# Mutating a nanobody against an Actinoplanes protein

The target is the DNA polymerase ligase N-terminal domain-containing protein from Actinoplanes.

Target sequence: MEPAFVLHDHRKPRPHFDLRLEEDGVLRSWAVPRGLPTDPARNRLAVAVPDHDLDHLTYTDADKSIADIGWWQEEDRNDKRIVFTLHGRDGSHRYALIHTDGVNWLLHRTKEQPR

Starting nanobody, numbered sequentially along the chain: QVQLQESGGGLVMTGGSLRLSCAVSGRTSSVRAMAWFRQAPGKEREFVSGMSLSDGSTYSADSVKDRFTISRDKTKNTVYLQMNSLKPEDTAVYYCAASKISFARLLYRPAVYDYWGQGTQVTVSS

The predicted pose of the binder on its target:
């Protein structure tokens, strides 16, 4: 059973994205102010936020739309990082979420990408 | 860019049948799922029936699953909705929709569909 992901495009309080990964029956979530990285040399901030219920996977309103959606696959994990692939609308892309301190993580696009 | 064109709507008596067609054109290789939705006046758009194009699996709302069948003709890039035993409560505008994902758990949600047709009116009279 593949777990779902959603990338929400959210306008409040300021424009940002929310990356949400289904895990253990909830949506584990990060605010990613600048969205998913496109350059392996340039990591982006990801701020851990409270989990959401699974109903939020397809939630939209006037200020929140779905920028991407699909399923995700864990590639590697330890206490500080999750390496994963997002299988979305426009193909598959691999990233790492790397915990730094508190709620702060880095979101990294890996050099090697799935075909 | 994907374009969807519905046809086959019209007026039919209670108990009758109609077949709706949805012609799919443009960048059709990006389409992973197709569905029919409907919207009656004053109501929200609701899921009717859908299909994953990867494995041909189909899903239908409980209210129509014994009466409506979604199908596909790959050679014509066309998806159909066969509607039998029609009732007045089936009266609505029917929309064809296409999604870039085929994740079955989500296919009944309008939010996961990236492309929509303009709709075709189905009116079922008593």
């Amino acid at each position: 059973m593949e777990p779902a992901f959603v990338l929400h495009d959210h306008r409040k309080p300021r424009p940002h994205f929310d990356l949400r990964l289904e895990e253990d029956g909830v949506l584990r979530s990060w605010a990613v102010p600048r969205g998913l990285p496109t350059d392996p040399a340039r990591n982006r901030l990801a701020v851990a936020v409270p989990d959401h219920d699974l109903d939020h996977l397809t939630y939209t309103d006037a200020d929140k739309s779905i920028a991407d959606i699909g399923w995700w696959q864990e590639e590697d994990r330890n206490d500080k990082r999750i390496v994963f692939t997002l299988h979305g609308r426009d193909g598959s892309h691999r990233y790492a979420l790397i915990h730094t301190d508190g709620v702060n993580w880095l979101l990294h696009r890996t050099k090697e990408q799935p075909r | 860019q994907v374009q969807l064109q519905e046809s086959g709507g019209g007026l039919v008596m209670t108990g009758g049948s109609l077949r709706l067609s949805c012609a799919v054109s443009g960048r059709t290789s990006s389409v992973r799922a197709m569905a029919w939705f409907r919207q009656a006046p004053g109501k929200e758009r609701e899921f009717v029936s859908g299909m994953s194009l990867s494995d041909g699996s189909t899903y239908s709302a409980d209210s129509v699953k014994d009466r409506f069948t979604i199908s596909r003709d790959k050679t014509k890039n066309t998806v159909y909705l066969q509607m039998n035993s029609l009732k007045p409560e089936d009266t609505a505008v029917y929309y064809c929709a296409a999604s870039k994902i085929s994740f079955a758990r989500l296919l009944y949600r309008p939010a996961v569909y990236d492309y929509w047709g303009q709709g075709t009116q189905v009116t079922v009279s008593s």

All structures and binding effects here are computed rather than measured, and may be mistaken.

1. Q: What do F103Y and L106V do in the binder's CDR3 loop? A: They are predicted to improve binding, and this mutant becomes the parent sequence. Phe103 lies against target Glu2, Ala4 and Trp71. Tyr103 meets target Met1, Ala4, Gly70 and Trp71 and hydrogen-bonds to the Glu2 and Ala4 backbone, while binder Arg105 loses its bond to Glu2. Val106 keeps leucine's contact with target Ile69 and adds Leu57 and Thr58. Either mutation could be responsible.

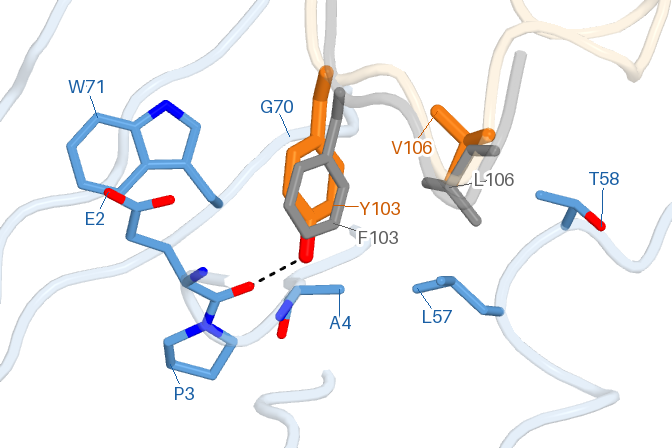
F103Y and L106V near target Glu2, Ala4, Thr58 and Trp71, with old side chains gray, new ones orange and target residues blue. Each close-up shows one of several predicted models, with close polar atoms joined by dashes; the discussion ignores those that don't recur across predictions.

2. Q: How do K100L, R109K and D114E fare? A: Predicted affinity is far lower, with no reliable placement of the binder. In the parent sequence, Lys100 and Asp114 form salt bridges with target Asp90 and Arg89, respectively, and Arg109 touches target Thr58. Leucine cannot pair with a charge, which may matter, though the two conservative mutations could also contribute.

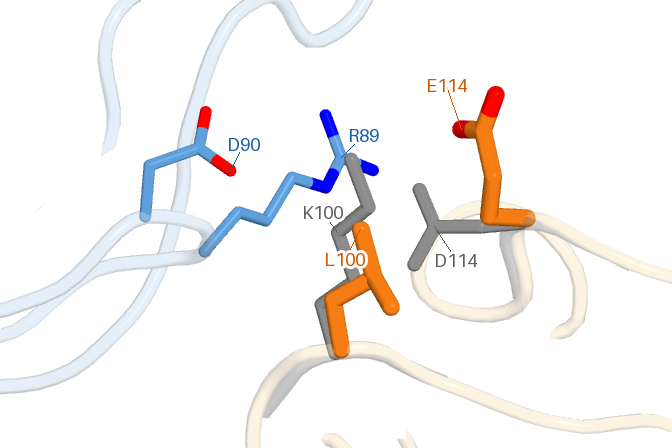
K100L and D114E overlaid on the parent's pose, beside target Arg89 and Asp90.

3. Q: What does S102D do? A: Computed binding goes up, and the mutation is kept. Ser102 has no steady target contact and Asp102 only grazes target Trp71, so the contacts do not explain the gain.

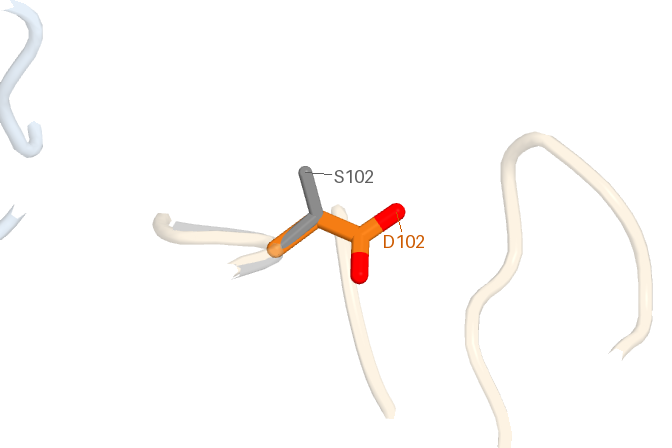
S102D, with no target residue near enough to draw.

4. Q: What about V112P? A: Predicted affinity is about the same, so Val112 stays. Proline keeps valine's contact with target Ile69 and adds Thr58, while binder Val106 loses target Leu57. The changes may offset each other.

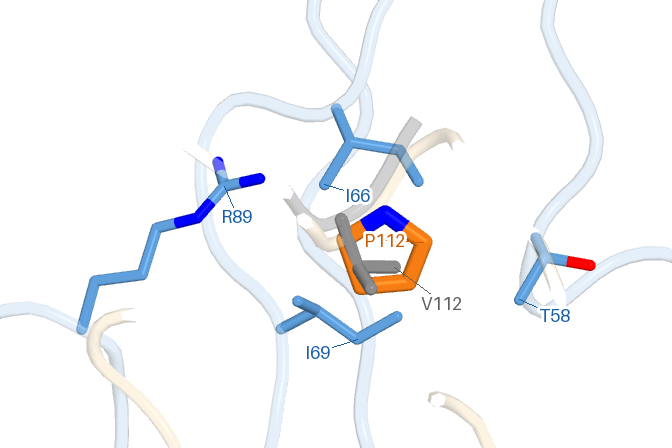
V112P with target Thr58, Ile66, Ile69 and Arg89.

5. Q: What happens with Y103F? A: It is predicted to impair binding. Phenylalanine still rests against target Ala4, Gly70 and Trp71 but loses the hydrogen bonds to the Glu2 and Ala4 backbone. Binder Arg105 regains its bond to Glu2, apparently without compensating. This isolates tyrosine's hydroxyl as useful, probably because it satisfies backbone polar groups.

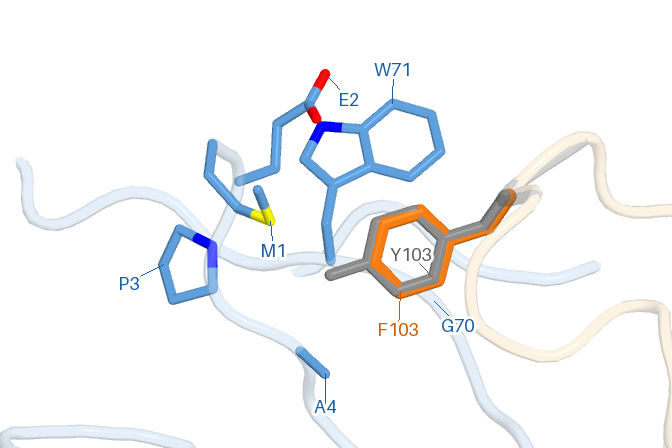
Y103F with target Glu2, Ala4, Gly70 and Trp71.

6. Q: What follows from R105F and V112Y? A: The pair is strongly disfavored by the calculation, which finds no dependable binding arrangement. Arg105 normally touches target Met1 and forms a salt bridge with Glu22, which phenylalanine cannot make. Tyrosine may also be too bulky where Val112 meets target Ile69.

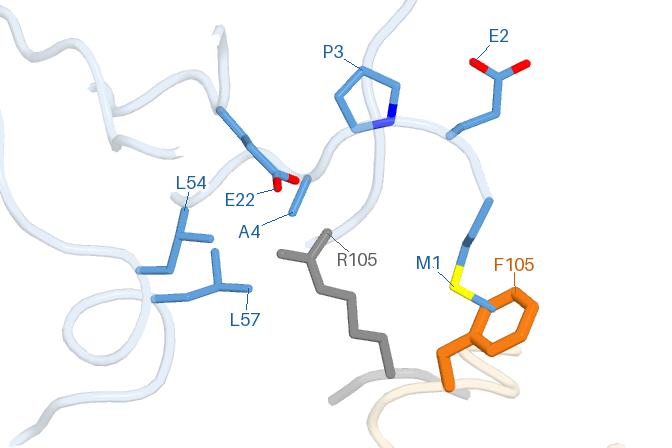
R105F overlaid on the parent's pose, near target Met1, Glu2 and Glu22.

7. Q: How does D114V fare? A: Predicted affinity is higher, and Val114 joins the parent sequence. Aspartate's salt bridge with target Arg89 gives way to packing against that residue, and the backbone of binder Val112 gains a hydrogen bond to it. Arginine's long side chain offers nonpolar surface, and using it may avoid the cost of stripping water from aspartate.

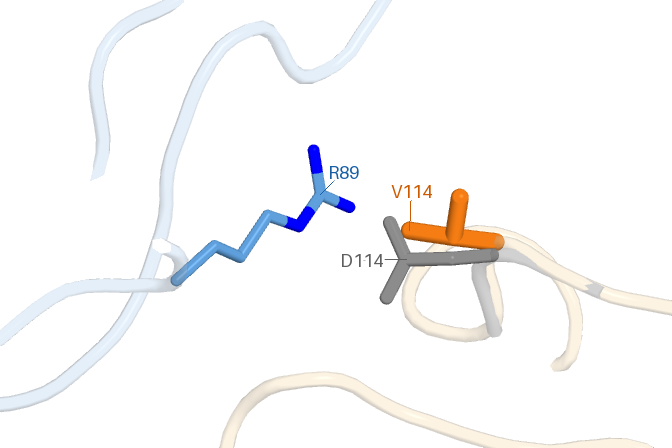
D114V beside target Arg89.

8. Q: What do K100N, V106K and V112Y do together? A: Computed binding drops sharply, and the binder's position becomes uncertain. Asparagine cannot keep Lys100's salt bridge with target Asp90. Lys106 would bring a charge to where valine meets target Leu57, Thr58 and Ile69, and Tyr112 would add bulk beside Ile69. Any of these could contribute.

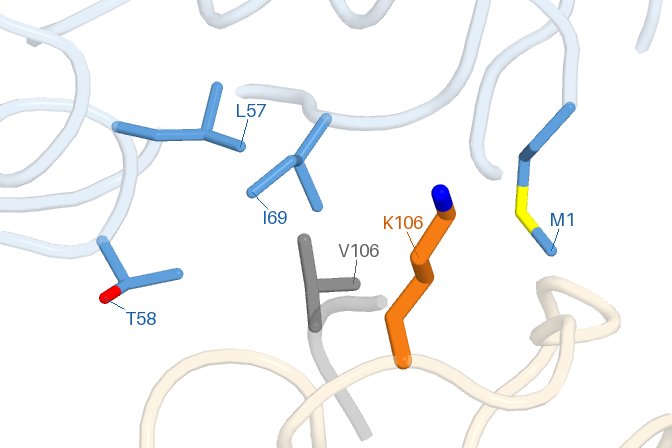
V106K overlaid on the parent's pose, near target Leu57, Thr58 and Ile69.

9. Q: What is the effect of Y103K? A: It is predicted to impair binding severely, leaving no convincing complex. A flexible, charged lysine presumably cannot reproduce tyrosine's fit against target Ala4, Gly70 and Trp71 together with its hydrogen bonds to the target backbone.

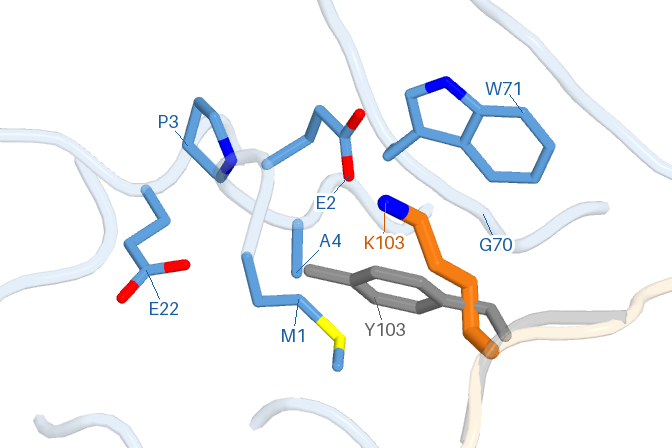
Y103K overlaid on the parent's pose, near target Glu2, Ala4 and Trp71.

10. Q: What about S99A, Y108G and R109V? A: This mutant is favored by the calculation and becomes the parent sequence. Binder positions 99 and 108 make no steady target contact before or after. Val109 gives up arginine's hydrogen bond to target Thr58 but still touches it and adds Ile69. Elsewhere, binder Ala111 gains target Ile66, binder Tyr103 adds packing against target Glu2, and binder Lys100 shifts its packing from target Arg89 to Asp90. Binder Ile101 and Val106 lose target Gly70 and Leu57, respectively. A better nonpolar fit is plausible, but no single mutation can be credited.

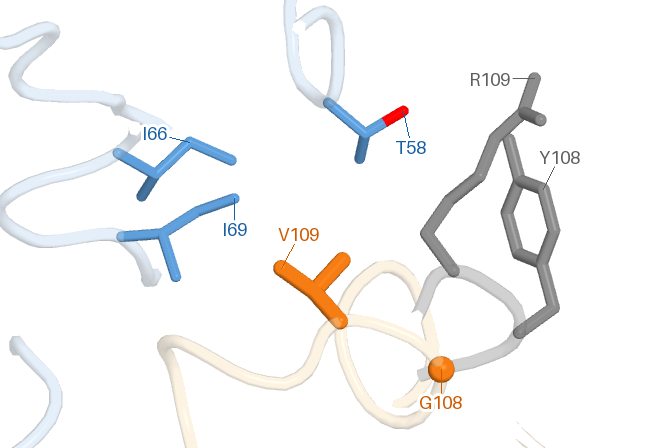
R109V and Y108G with target Thr58, Ile66 and Ile69.

11. Q: How do Y103P and V114I fare? A: Predicted affinity is lower. Pro103 only brushes target Trp71, losing tyrosine's broad packing and hydrogen bonds, although binder Asp102 and Ala104 pick up contacts with Trp71. Ile114 keeps target Arg89 and adds Asp90, but the backbone of binder Tyr113 loses a hydrogen bond to Arg89. The missing tyrosine is a likely cause, though it is not isolated here.

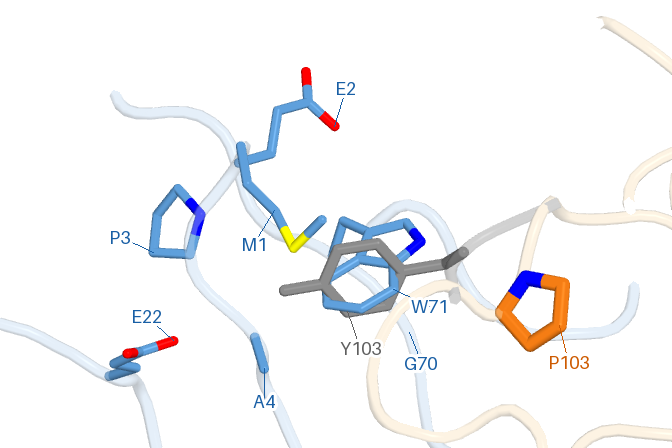
Y103P with target Glu2, Ala4 and Trp71.

12. Q: What happens with K100R and Y103R? A: Computed binding goes down steeply. Arg100 loses lysine's salt bridge with target Asp90 and only skims that loop. Arg103 keeps target Met1, Ala4 and the Glu2 backbone bond, and adds a salt bridge with Glu22, but loses Gly70, Trp71 and the Ala4 bond. Binder Tyr113 also loses its bond to target Arg89. The new charge pair apparently cannot repay these losses.

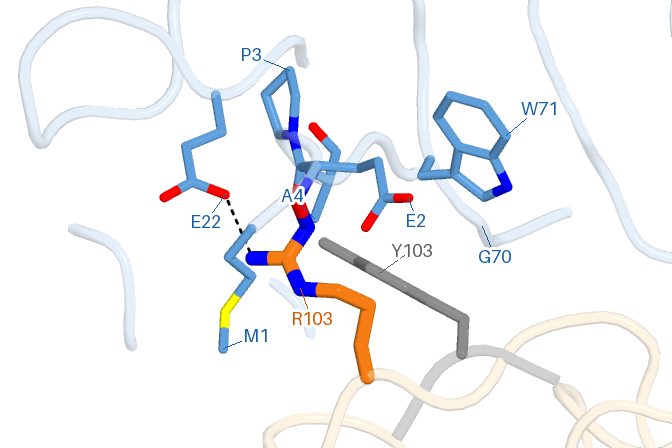
Y103R with target Met1, Glu2, Ala4 and Glu22.

13. Q: What does A111P do? A: It is heavily disfavored by the calculation, and no trustworthy bound structure emerges. Ala111 touches target Ile66, and its backbone hydrogen-bonds to target Arg89. Proline's ring may crowd this spot or bend the loop away from the shape these contacts need.

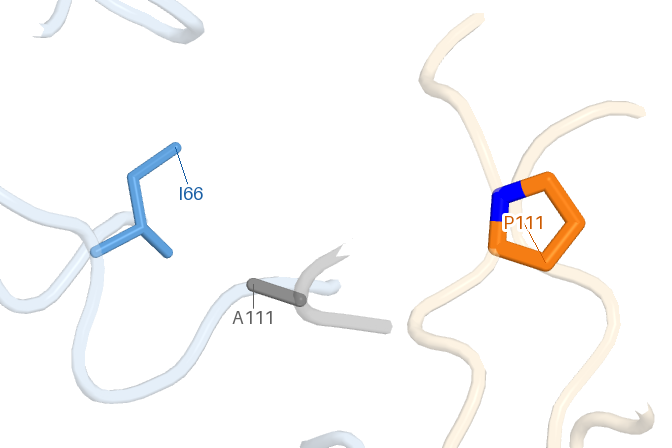
A111P overlaid on the parent's pose, beside target Ile66.

14. Q: What is the effect of Y103L? A: Computed binding goes down. Of tyrosine's contacts, leucine keeps only the packing against target Ala4. Gains elsewhere, including binder Arg105's bond to the target Glu2 backbone, seem insufficient. Nonpolar character alone does not appear to replace the ring and hydroxyl.

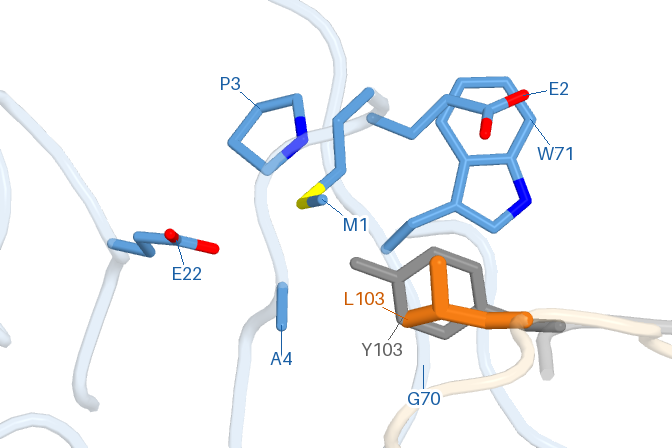
Y103L with target Ala4, Gly70 and Trp71.

15. Q: What follows from V114D? A: It is predicted to impair binding. The salt bridge with target Arg89 returns in place of valine's packing, but binder Tyr113 loses its backbone bond to Arg89 and binder Ala111 loses target Ile66. Binder Lys100 and Ile101 also change contacts. As with mutant 7, valine seems to help the neighboring binder backbone engage Arg89.

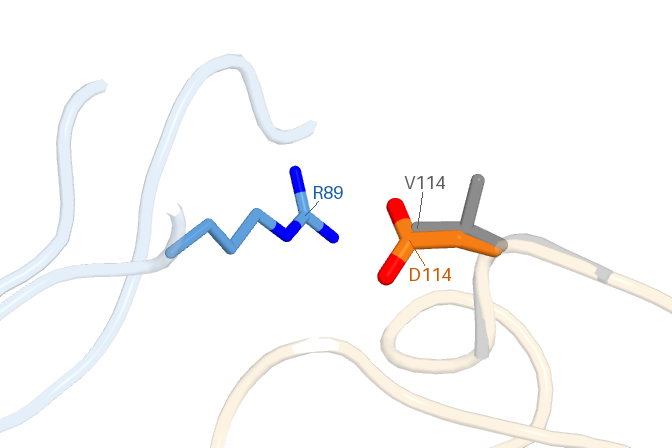
V114D beside target Arg89, with the parent binder overlaid on the new pose.

16. Q: How do R105F and V114E fare? A: Predicted affinity is much lower, with no well-defined placement on the target. Phenylalanine cannot keep Arg105's salt bridge with target Glu22, and glutamate puts an acid where Val114 rests against target Arg89. Both mutants containing R105F fare very poorly, but neither tests it alone.

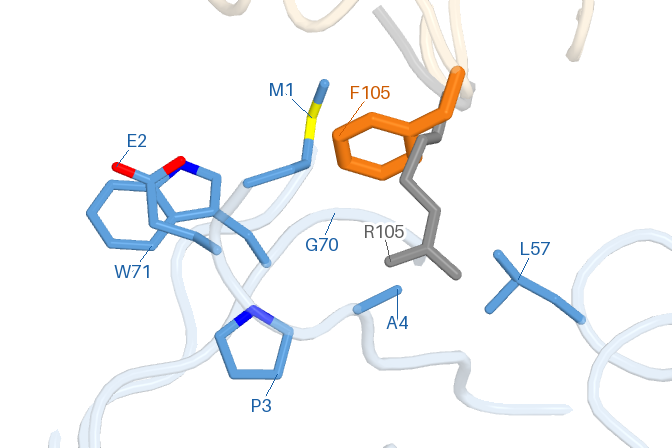
R105F overlaid on the parent's pose, near target Met1, Glu2 and Ala4.

17. Q: What happens with Y103S? A: Computed binding falls greatly. Serine touches only target Trp71 and loses the bonds to the Glu2 and Ala4 backbone, while binder Arg105 adds packing against target Ala4 and Glu22. Serine has a hydroxyl but is probably too short to place it where tyrosine does.

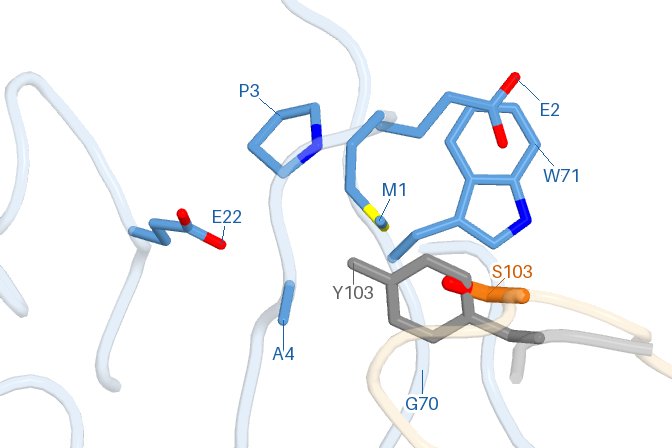
Y103S with target Glu2, Ala4, Glu22 and Trp71.

The best design is mutant 10, with far higher predicted affinity than the start and a confidently modelled interface. It carries S99A, S102D, F103Y, L106V, Y108G, R109V and D114V.

Final sequence: QVQLQESGGGLVMTGGSLRLSCAVSGRTSSVRAMAWFRQAPGKEREFVSGMSLSDGSTYSADSVKDRFTISRDKTKNTVYLQMNSLKPEDTAVYYCAAAKIDYARVLGVPAVYVYWGQGTQVTVSS

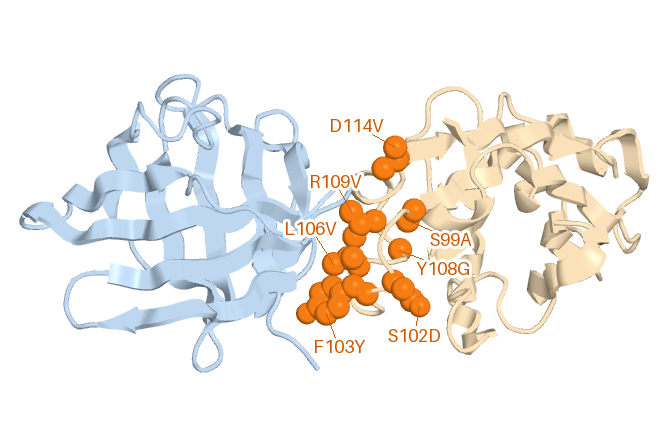
The final complex, with the target pale blue, the binder pale orange and side chains that differ from the start as orange spheres.

Against this target, the predictions favor an interface carried by CDR3. The clearest preference is tyrosine at binder position 103, packing against target Met1, Glu2, Ala4, Gly70 and Trp71 while hydrogen-bonding to the backbone. Valine is preferred to aspartate at 114, beside target Arg89, which also bonds to the backbone of binder Ala111 and Tyr113. Binder Asp102 is favored for reasons the contacts leave open.

With less direct evidence, the predictions favor compact nonpolar residues at binder positions 106, 109, 111 and 112 over target Thr58, Ile66 and Ile69. They also favor keeping binder Lys100 and Arg105 paired with target Asp90 and Glu22. They disfavor every tested replacement of Tyr103 and proline at 111, although proline is tolerated at 112. Lysine at 106, tyrosine at 112 and loss of either salt bridge look risky, but appear only in combined mutants.